# Fitting a nanobody to a BlaI/MecI/CopY family regulator

How do you hold on to a surface where greasy side chains sit among charges, amides and exposed backbone? Covering the nonpolar parts is useful, but any polar group buried along the way needs a partner to replace the water it loses. That is the problem posed by our target, a BlaI/MecI/CopY family transcriptional regulator from Gemmiger formicilis.

Here is the target: MENTRPFHITKAEDQIMNILWSVKEPLSQQQIVMVASDSGEMTFKERSIFTLLNGLMDKGMVQEAGFVRSGKTYARTFQPTMTRPEWYANAVYNSLDGKEANEFLHILRRLLKEEPTE

And here is the starting nanobody: EVQLQASGGGLVQAGGSLRLSCAASGSIVSINSVAWYRQSPGKERELVAKSGIDRTYYADSVKGRFTISNDAAKNTVDLQMNSLKPEDTAVYYCNAIMNYKSGGKIYLANVWGQGTQVTVSS

Here is the predicted structure of the unmutated complex.
């Protein structure tokens, strides 16, 4: 059995995931770097993007989603495999026991001031 | 643990159709995405179709001819291939990203099935 901690990511990986979760379309490596750079708080070196994305794909958190034109060539695009709420739900399930998870849900509902049913 | 099995390949004449199936088994919590890849001798493996969170991708070479679809009752994702051409001849692989449960915890897996041969004759 691997000693890997499921649903754990580095700060750099977290920034990449939040970029991918914030858009409604897959992004190329260059597009991800551009968004991170434009934020003014890039947590990874630009040339590390290939390694970081491969790591996220190996973890199953990111997948290839097709191609986009990049100058005279095409670049792979990437998207998340889960929504951000799905990712956090799995992380909570793994980190908390049943009592703690139920208490977590109660606390979260209270913080949201229980939204009306649609 | 989880496994994938691709099936449905075979020999077909140009213009014909085949339906490939990718079946998942094991302690599956959810299937987040399924993809079909193909590889011809002497060529790199290429992405053919992918069903993801909120959209489906098709390679230009198969767009309009191939359709990916789900069968939730059988826990399978199928690739319907119509108007087949000799250049579609390849080994076809399915790949899935899924959550599975082991030892009381949920894990994320990137799983590959064994290939199924598709041969299109003229």

We number each chain sequentially, without an antibody scheme. Every structure and outcome here is a model's prediction, untested at the bench.

At the start, the binder's CDR1 meets target Q63 and T81. CDR2 reaches target P26, the strand around E64 and the stretch from P80 to T83. CDR3 runs from target P6 and F7 across M82 to the helix carrying Y93 and N94. Each variant is compared with the baseline, the best design so far.

## 1. I97V + L108R

We begin in CDR3 with I97V + L108R, which ranks far lower than the starting design. In the baseline, binder I97 rests against target T81, and binder L108 against target G60, M61 and M82. The variant cannot be placed reliably. Valine shortens one side chain while arginine brings charge to a nonpolar patch; either could be responsible.

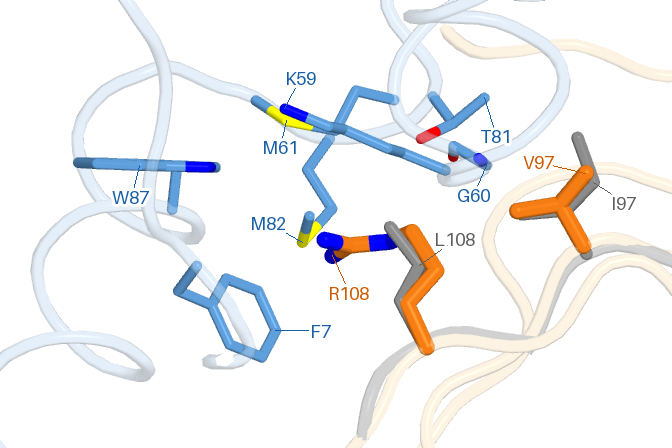
L108R + I97V, laid onto the earlier pose near target G60, M61, T81 and M82, with old side chains gray, new ones orange and target residues blue. Only one of the repeated predictions is pictured each time, with dashes for its possible hydrogen bonds; the description keeps to bonds found in a majority of the models.

## 2. I53M + I97L

I53M + I97L scores below the baseline. Binder I53, in CDR2, spans target P80 through T83, and binder I97 shares T81 with it. Both replacements are hydrophobic, yet no dependable pose emerges. Perhaps isoleucine's branching near the backbone matters at one or both positions.

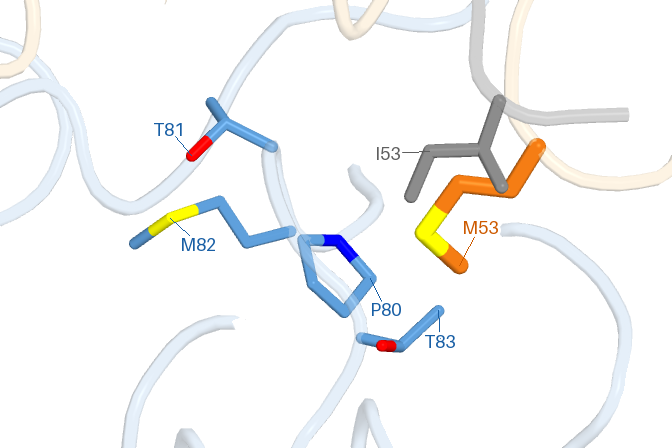
I53M beside target P80, T81, M82 and T83.

## 3. R55K + N99L

R55K + N99L is expected to enhance affinity by a large margin. In CDR2, binder K55 keeps arginine's contact with target P26 and adds a hydrogen bond from its own backbone to target Q79. Its neighbor D54 settles against target K24 and E25, and binder N32 now bonds to the backbone of target T81.

In CDR3, binder L99 only grazes target F7 and M82, as asparagine did, though leucine plausibly suits those nonpolar neighbors better. We cannot divide the credit, and both mutations enter the baseline.

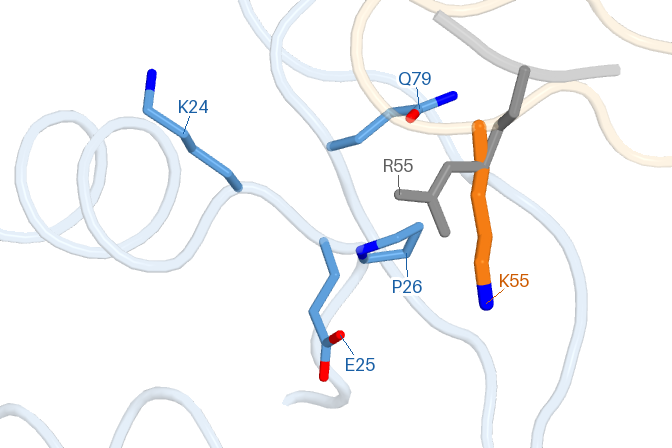
R55K near target K24, E25, P26 and Q79.

## 4. D54S + Y107P

With D54S + Y107P, the ranking falls far lower. Binder D54 was lying against target K24 and E25, and binder Y107, in CDR3, against target P6. The new complex is too uncertain to read. Serine gives up a negative charge near a lysine, while proline removes an aromatic ring and constrains the loop, so both are suspects.

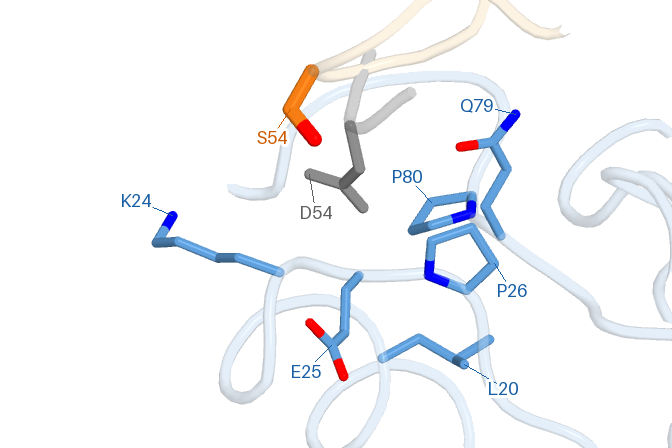
D54S, laid onto the earlier pose, near target K24, E25 and Q79.

## 5. Y100W + K105E

Next is Y100W + K105E, both in CDR3, and it is expected to reduce affinity. Binder position 100 has no consistent target contact with either ring. Binder K105 leans on target N94, whereas glutamate only skims Y93 and N94, and binder I106 loses target F7. The shorter, oppositely charged side chain may loosen this stretch, although tryptophan could also disturb the loop.

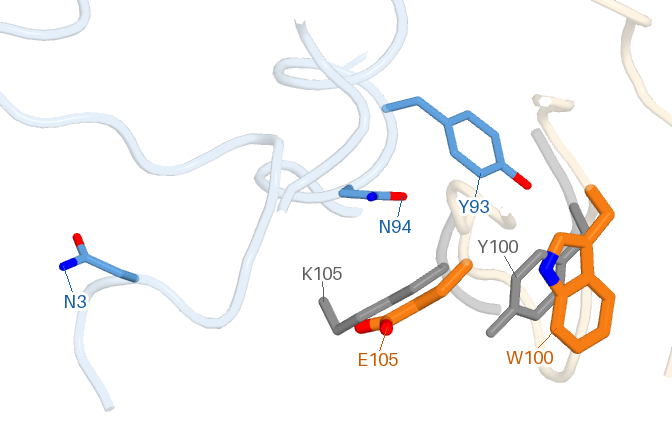
K105E + Y100W with target N3, Y93 and N94.

## 6. Y57M

Y57M, in CDR2, ranks higher than the baseline. Binder Y57 covers target A65 and G66, and methionine keeps only A65. Elsewhere, binder S30 gains a hydrogen bond to target E86. The local contacts do not explain the gain, though a small shift of the whole binder might. M57 is carried forward.

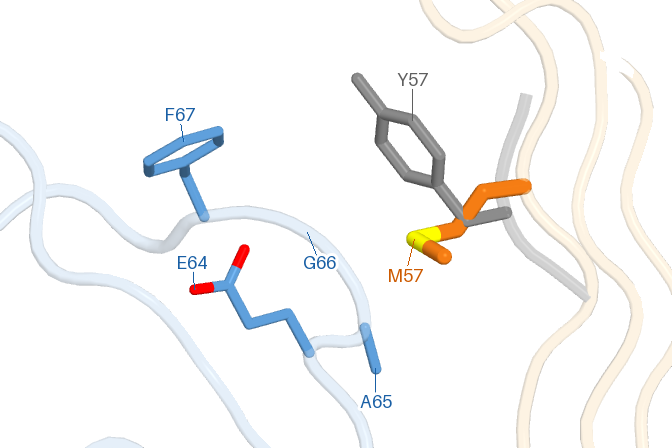
Y57M beside target E64, A65, G66 and F67.

## 7. S33G

S33G scores about level with the baseline. In CDR1, binder S33 hydrogen-bonds to target Q63, and glycine leaves only a faint touch there, while binder M57 picks up target G66. The serine's bond appears dispensable, perhaps because water can take its place. We keep S33.

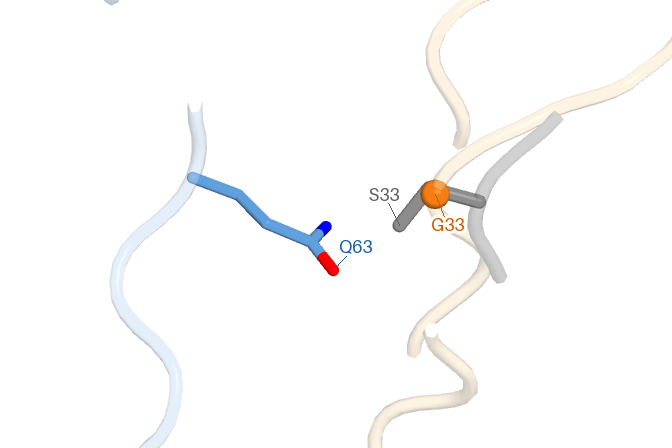
S33G next to target Q63.

## 8. L108P

For L108P, the expectation is a steep reduction in affinity. Binder L108 sits against target G60 and M82, and with proline there is no trustworthy pose. This single mutation shows that the position matters. Proline has less reach and restricts the backbone, and either property could spoil the fit.

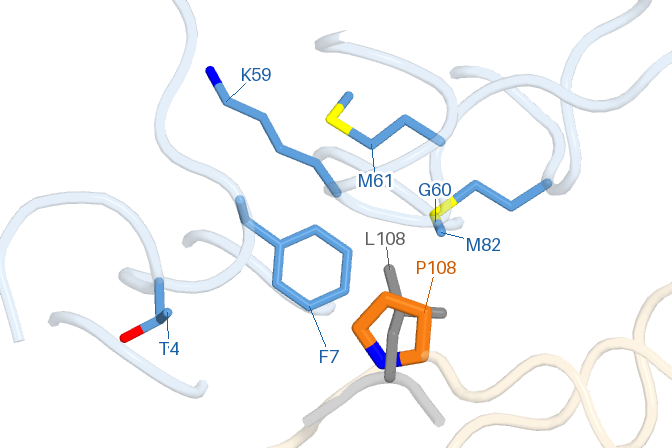
L108P near target F7, G60, M61 and M82.

## 9. S33L + N110V

S33L + N110V scores far below the baseline. Binder S33 bonds to target Q63, while binder N110, in CDR3, merely brushes target M1. Again the binder cannot be positioned with confidence. Since glycine is tolerated at 33, crowding by leucine seems likelier than a missing hydrogen bond, but valine may contribute too.

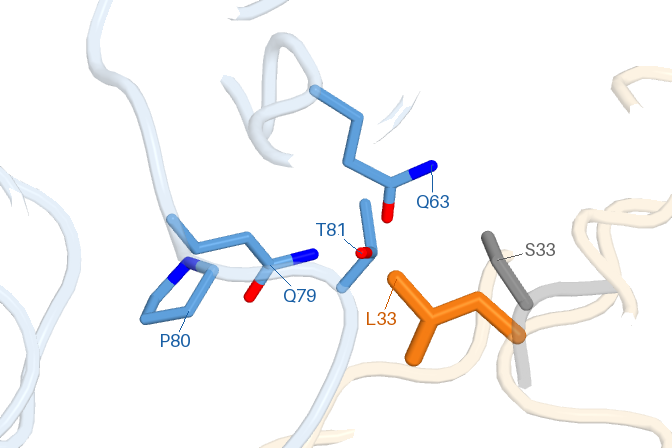
S33L among target Q63, Q79, P80 and T81.

## 10. Y107W

Y107W leaves the ranking essentially unchanged. At binder position 107, tryptophan lies against target P6 just as tyrosine does. Aromatic faces pair well with proline rings, and the smaller face apparently suffices. The baseline keeps tyrosine.

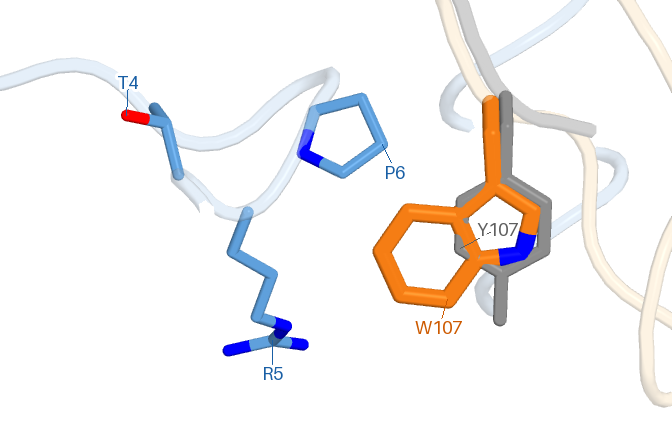
Y107W beside target T4, R5 and P6.

## 11. K50R + M57Y

Back in CDR2, K50R + M57Y scores above the baseline. Binder R50 retains lysine's hydrogen bond to the backbone of target E64, and also lies along target Q63 and bonds to it. Arginine's broad, flat tip can serve several acceptors at once. The restored binder Y57 covers target A65 and G66.

The framework joins in, with binder Y37 bonding to target E64 and binder L47 resting against it, although the S30 bond to target E86 goes. Tyrosine ranked lower than methionine earlier, so arginine is the likelier driver, unless the two cooperate. Both are carried forward.

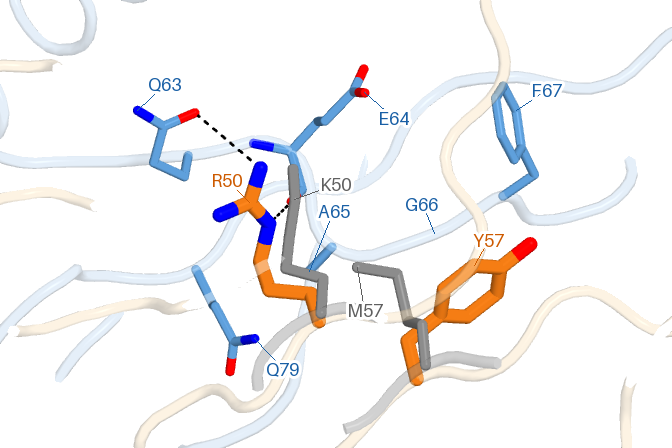
K50R + M57Y along target Q63, E64, A65 and G66.

## 12. Y107W + L108P

The pair Y107W + L108P ranks lower. Binder W107 touches target T4 as well as P6, but binder P108 keeps only target F7, giving up leucine's contact with M82. Binder I53 also loses target P80 and T83. Proline yields a readable pose this time, and its earlier showing makes it the probable liability.

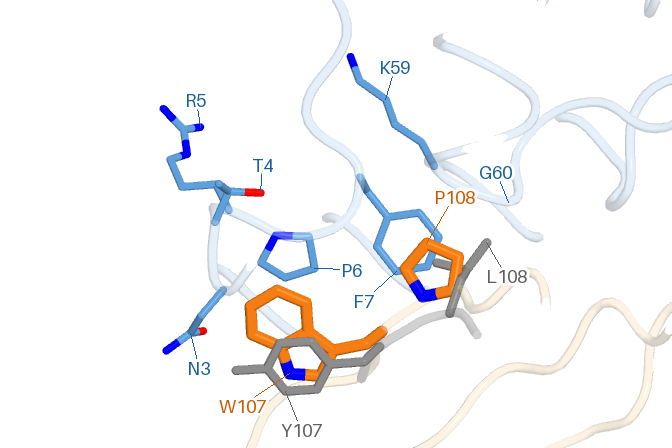
L108P + Y107W near target T4, P6, F7 and G60.

## 13. R50H + K55Q

Affinity is expected to drop with R50H + K55Q. Binder H50 touches target Q63 and A65 but makes neither of arginine's hydrogen bonds. Binder Q55 still meets target P26, yet the binder backbone at 54 and 55 lets go of target Q79. Histidine may be too short, and glutamine may reposition the loop. Both also remove positive charge near target glutamates, so the cause stays open.

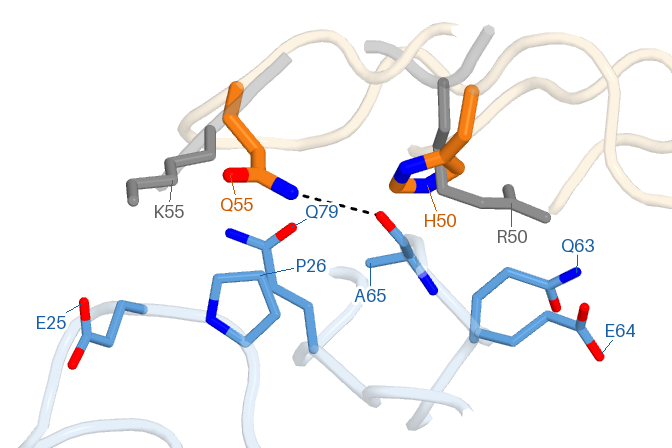
R50H + K55Q with target P26, Q63, E64 and Q79.

## 14. N95Y + Y107Q

N95Y + Y107Q, in CDR3, comes in below the baseline. Binder N95 has only a glancing contact with target Q63, and tyrosine finds no regular partner. Binder Q107 still touches target P6, without an aromatic face. Meanwhile, binder Y37 and L47 lose target E64. The bulk at 95 might displace those framework contacts, but neither mutation is isolated.

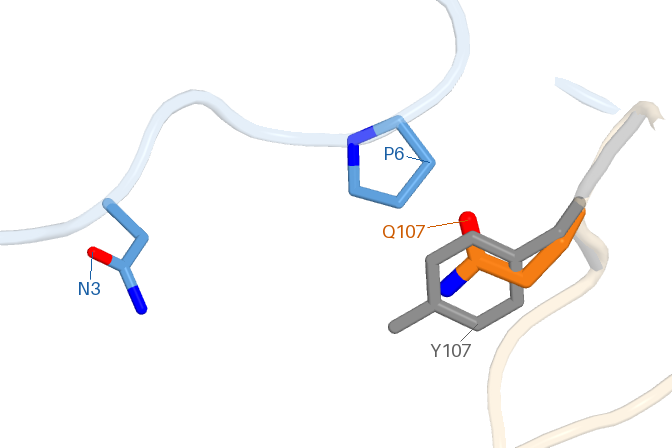
Y107Q near target N3 and P6.

## 15. G52W + L108G

G52W + L108G is expected to reduce affinity sharply. In CDR2, binder G52 scarcely reaches target Q79, whereas tryptophan presses against Q63, Q79, P80 and T81. But binder I53 loses target P80 and M82, and binder G108 gives up leucine's hold on target F7 and M82. New contacts need not mean a better fit: the ring may wedge its neighbor away while glycine leaves a nonpolar patch uncovered.

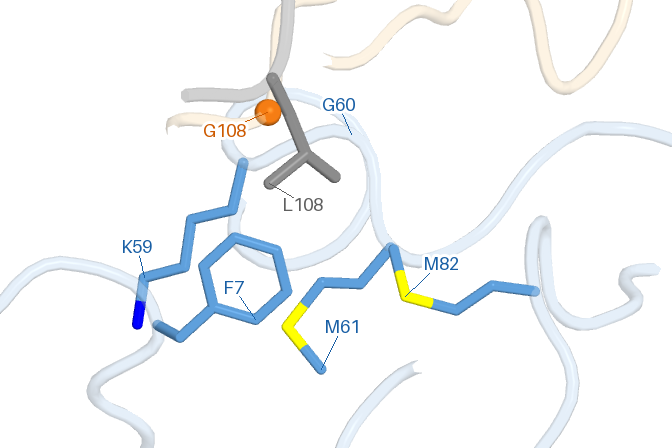
L108G near target F7, K59, G60 and M82.

## 16. Y107W + L108I

Y107W + L108I ranks higher than the baseline. Binder W107 stays on target P6, and binder I108 keeps target F7 and M82 while adding G60. Binder L99 also closes onto F7, although binder R50 loses its bond to target Q63. Tryptophan alone was neutral on an earlier baseline, which suggests that isoleucine's shape helps, though the pair may act together. Both join the baseline.

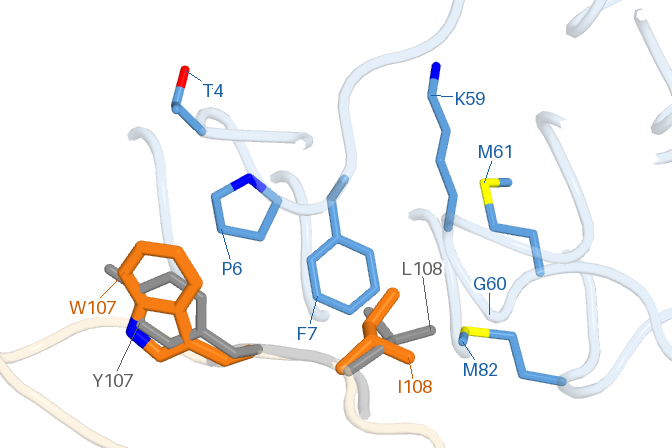
L108I + Y107W against target P6, F7, G60 and M82.

## 17. N32D + D54N

N32D + D54N swaps amide and acid at two positions and scores below the baseline. In CDR1, binder N32 hydrogen-bonds to target E86 and the backbone of T81. Aspartate loses those bonds and puts negative charge beside E86, where repulsion is plausible. Binder N54 keeps target K24 but loses its backbone bond to target Q79, so both changes may carry a cost.

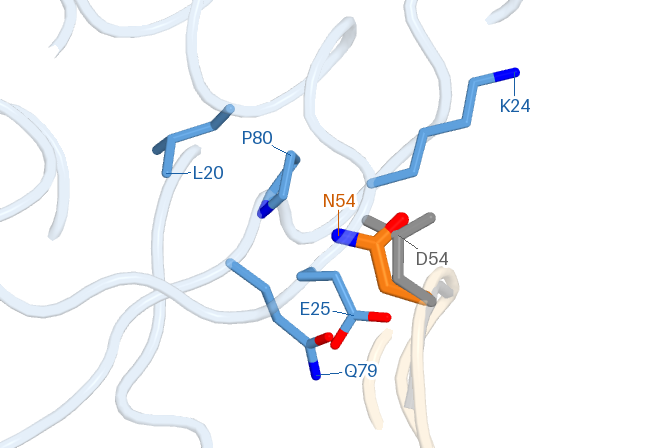
D54N near target K24, E25 and Q79.

## 18. I53T + I108M

I53T + I108M is expected to reduce affinity. Binder I53 covers target P80, M82 and T83, whereas the smaller, more polar threonine holds none of them consistently. Neighboring binder D54 also loses target K24 and Q79. Binder M108 keeps target F7 and M82, trading G60 for M61. The larger disturbance is in CDR2, which points toward threonine without clearing methionine.

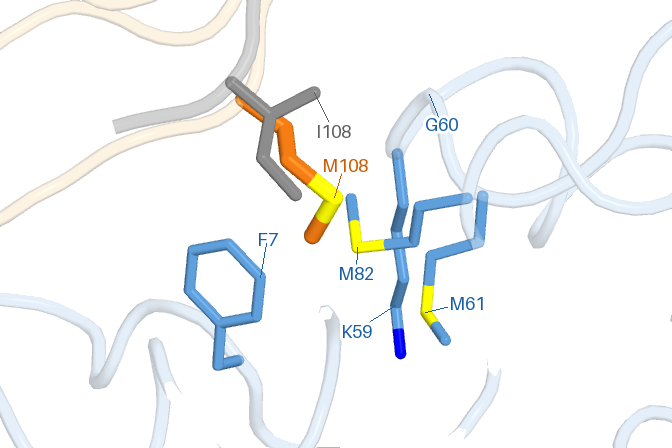
I108M near target F7, G60, M61 and M82.

## What this target wants

The best design is variant 16, carrying K50R + R55K + N99L + Y107W + L108I, with position 57 back at tyrosine. It ranks far higher than the start, and its interface is predicted with confidence.

Its sequence is: EVQLQASGGGLVQAGGSLRLSCAASGSIVSINSVAWYRQSPGKERELVARSGIDKTYYADSVKGRFTISNDAAKNTVDLQMNSLKPEDTAVYYCNAIMLYKSGGKIWIANVWGQGTQVTVSS

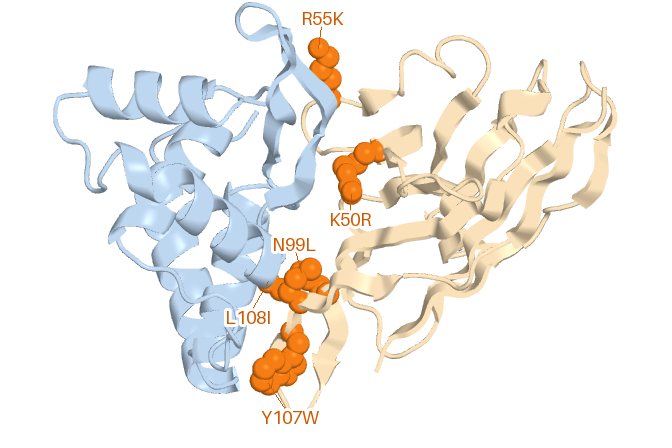
The whole final complex, with the target pale blue, the binder pale orange and side chains that differ from the start as orange spheres.

The predictions favor branched hydrophobic side chains around target F7 and M82. Binder I108 and L99 touch both, I53 covers target P80, M82 and T83, and I97 reaches target G60, Q63 and T81. Binder I106 links target F7 to Y93, beside K101 and K105 on the target's helix. Either tyrosine or tryptophan at binder 107 suits target P6.

Around this center, the predictions favor well-placed polar groups: binder R50 for the backbone of target E64, binder N32 for target T81 and E86, and binder D54 and K55 with their backbone bonded to target Q79. Binder 33 can be serine or glycine, and the preference at 57 seems to depend on context.

The clearest thing to avoid is proline at binder 108. More tentatively, because these mutations come in pairs, the predictions disfavor glycine or arginine at 108, bulk at 33 or 52, replacing isoleucine at 53 or 97, and an acid at 32 facing target E86.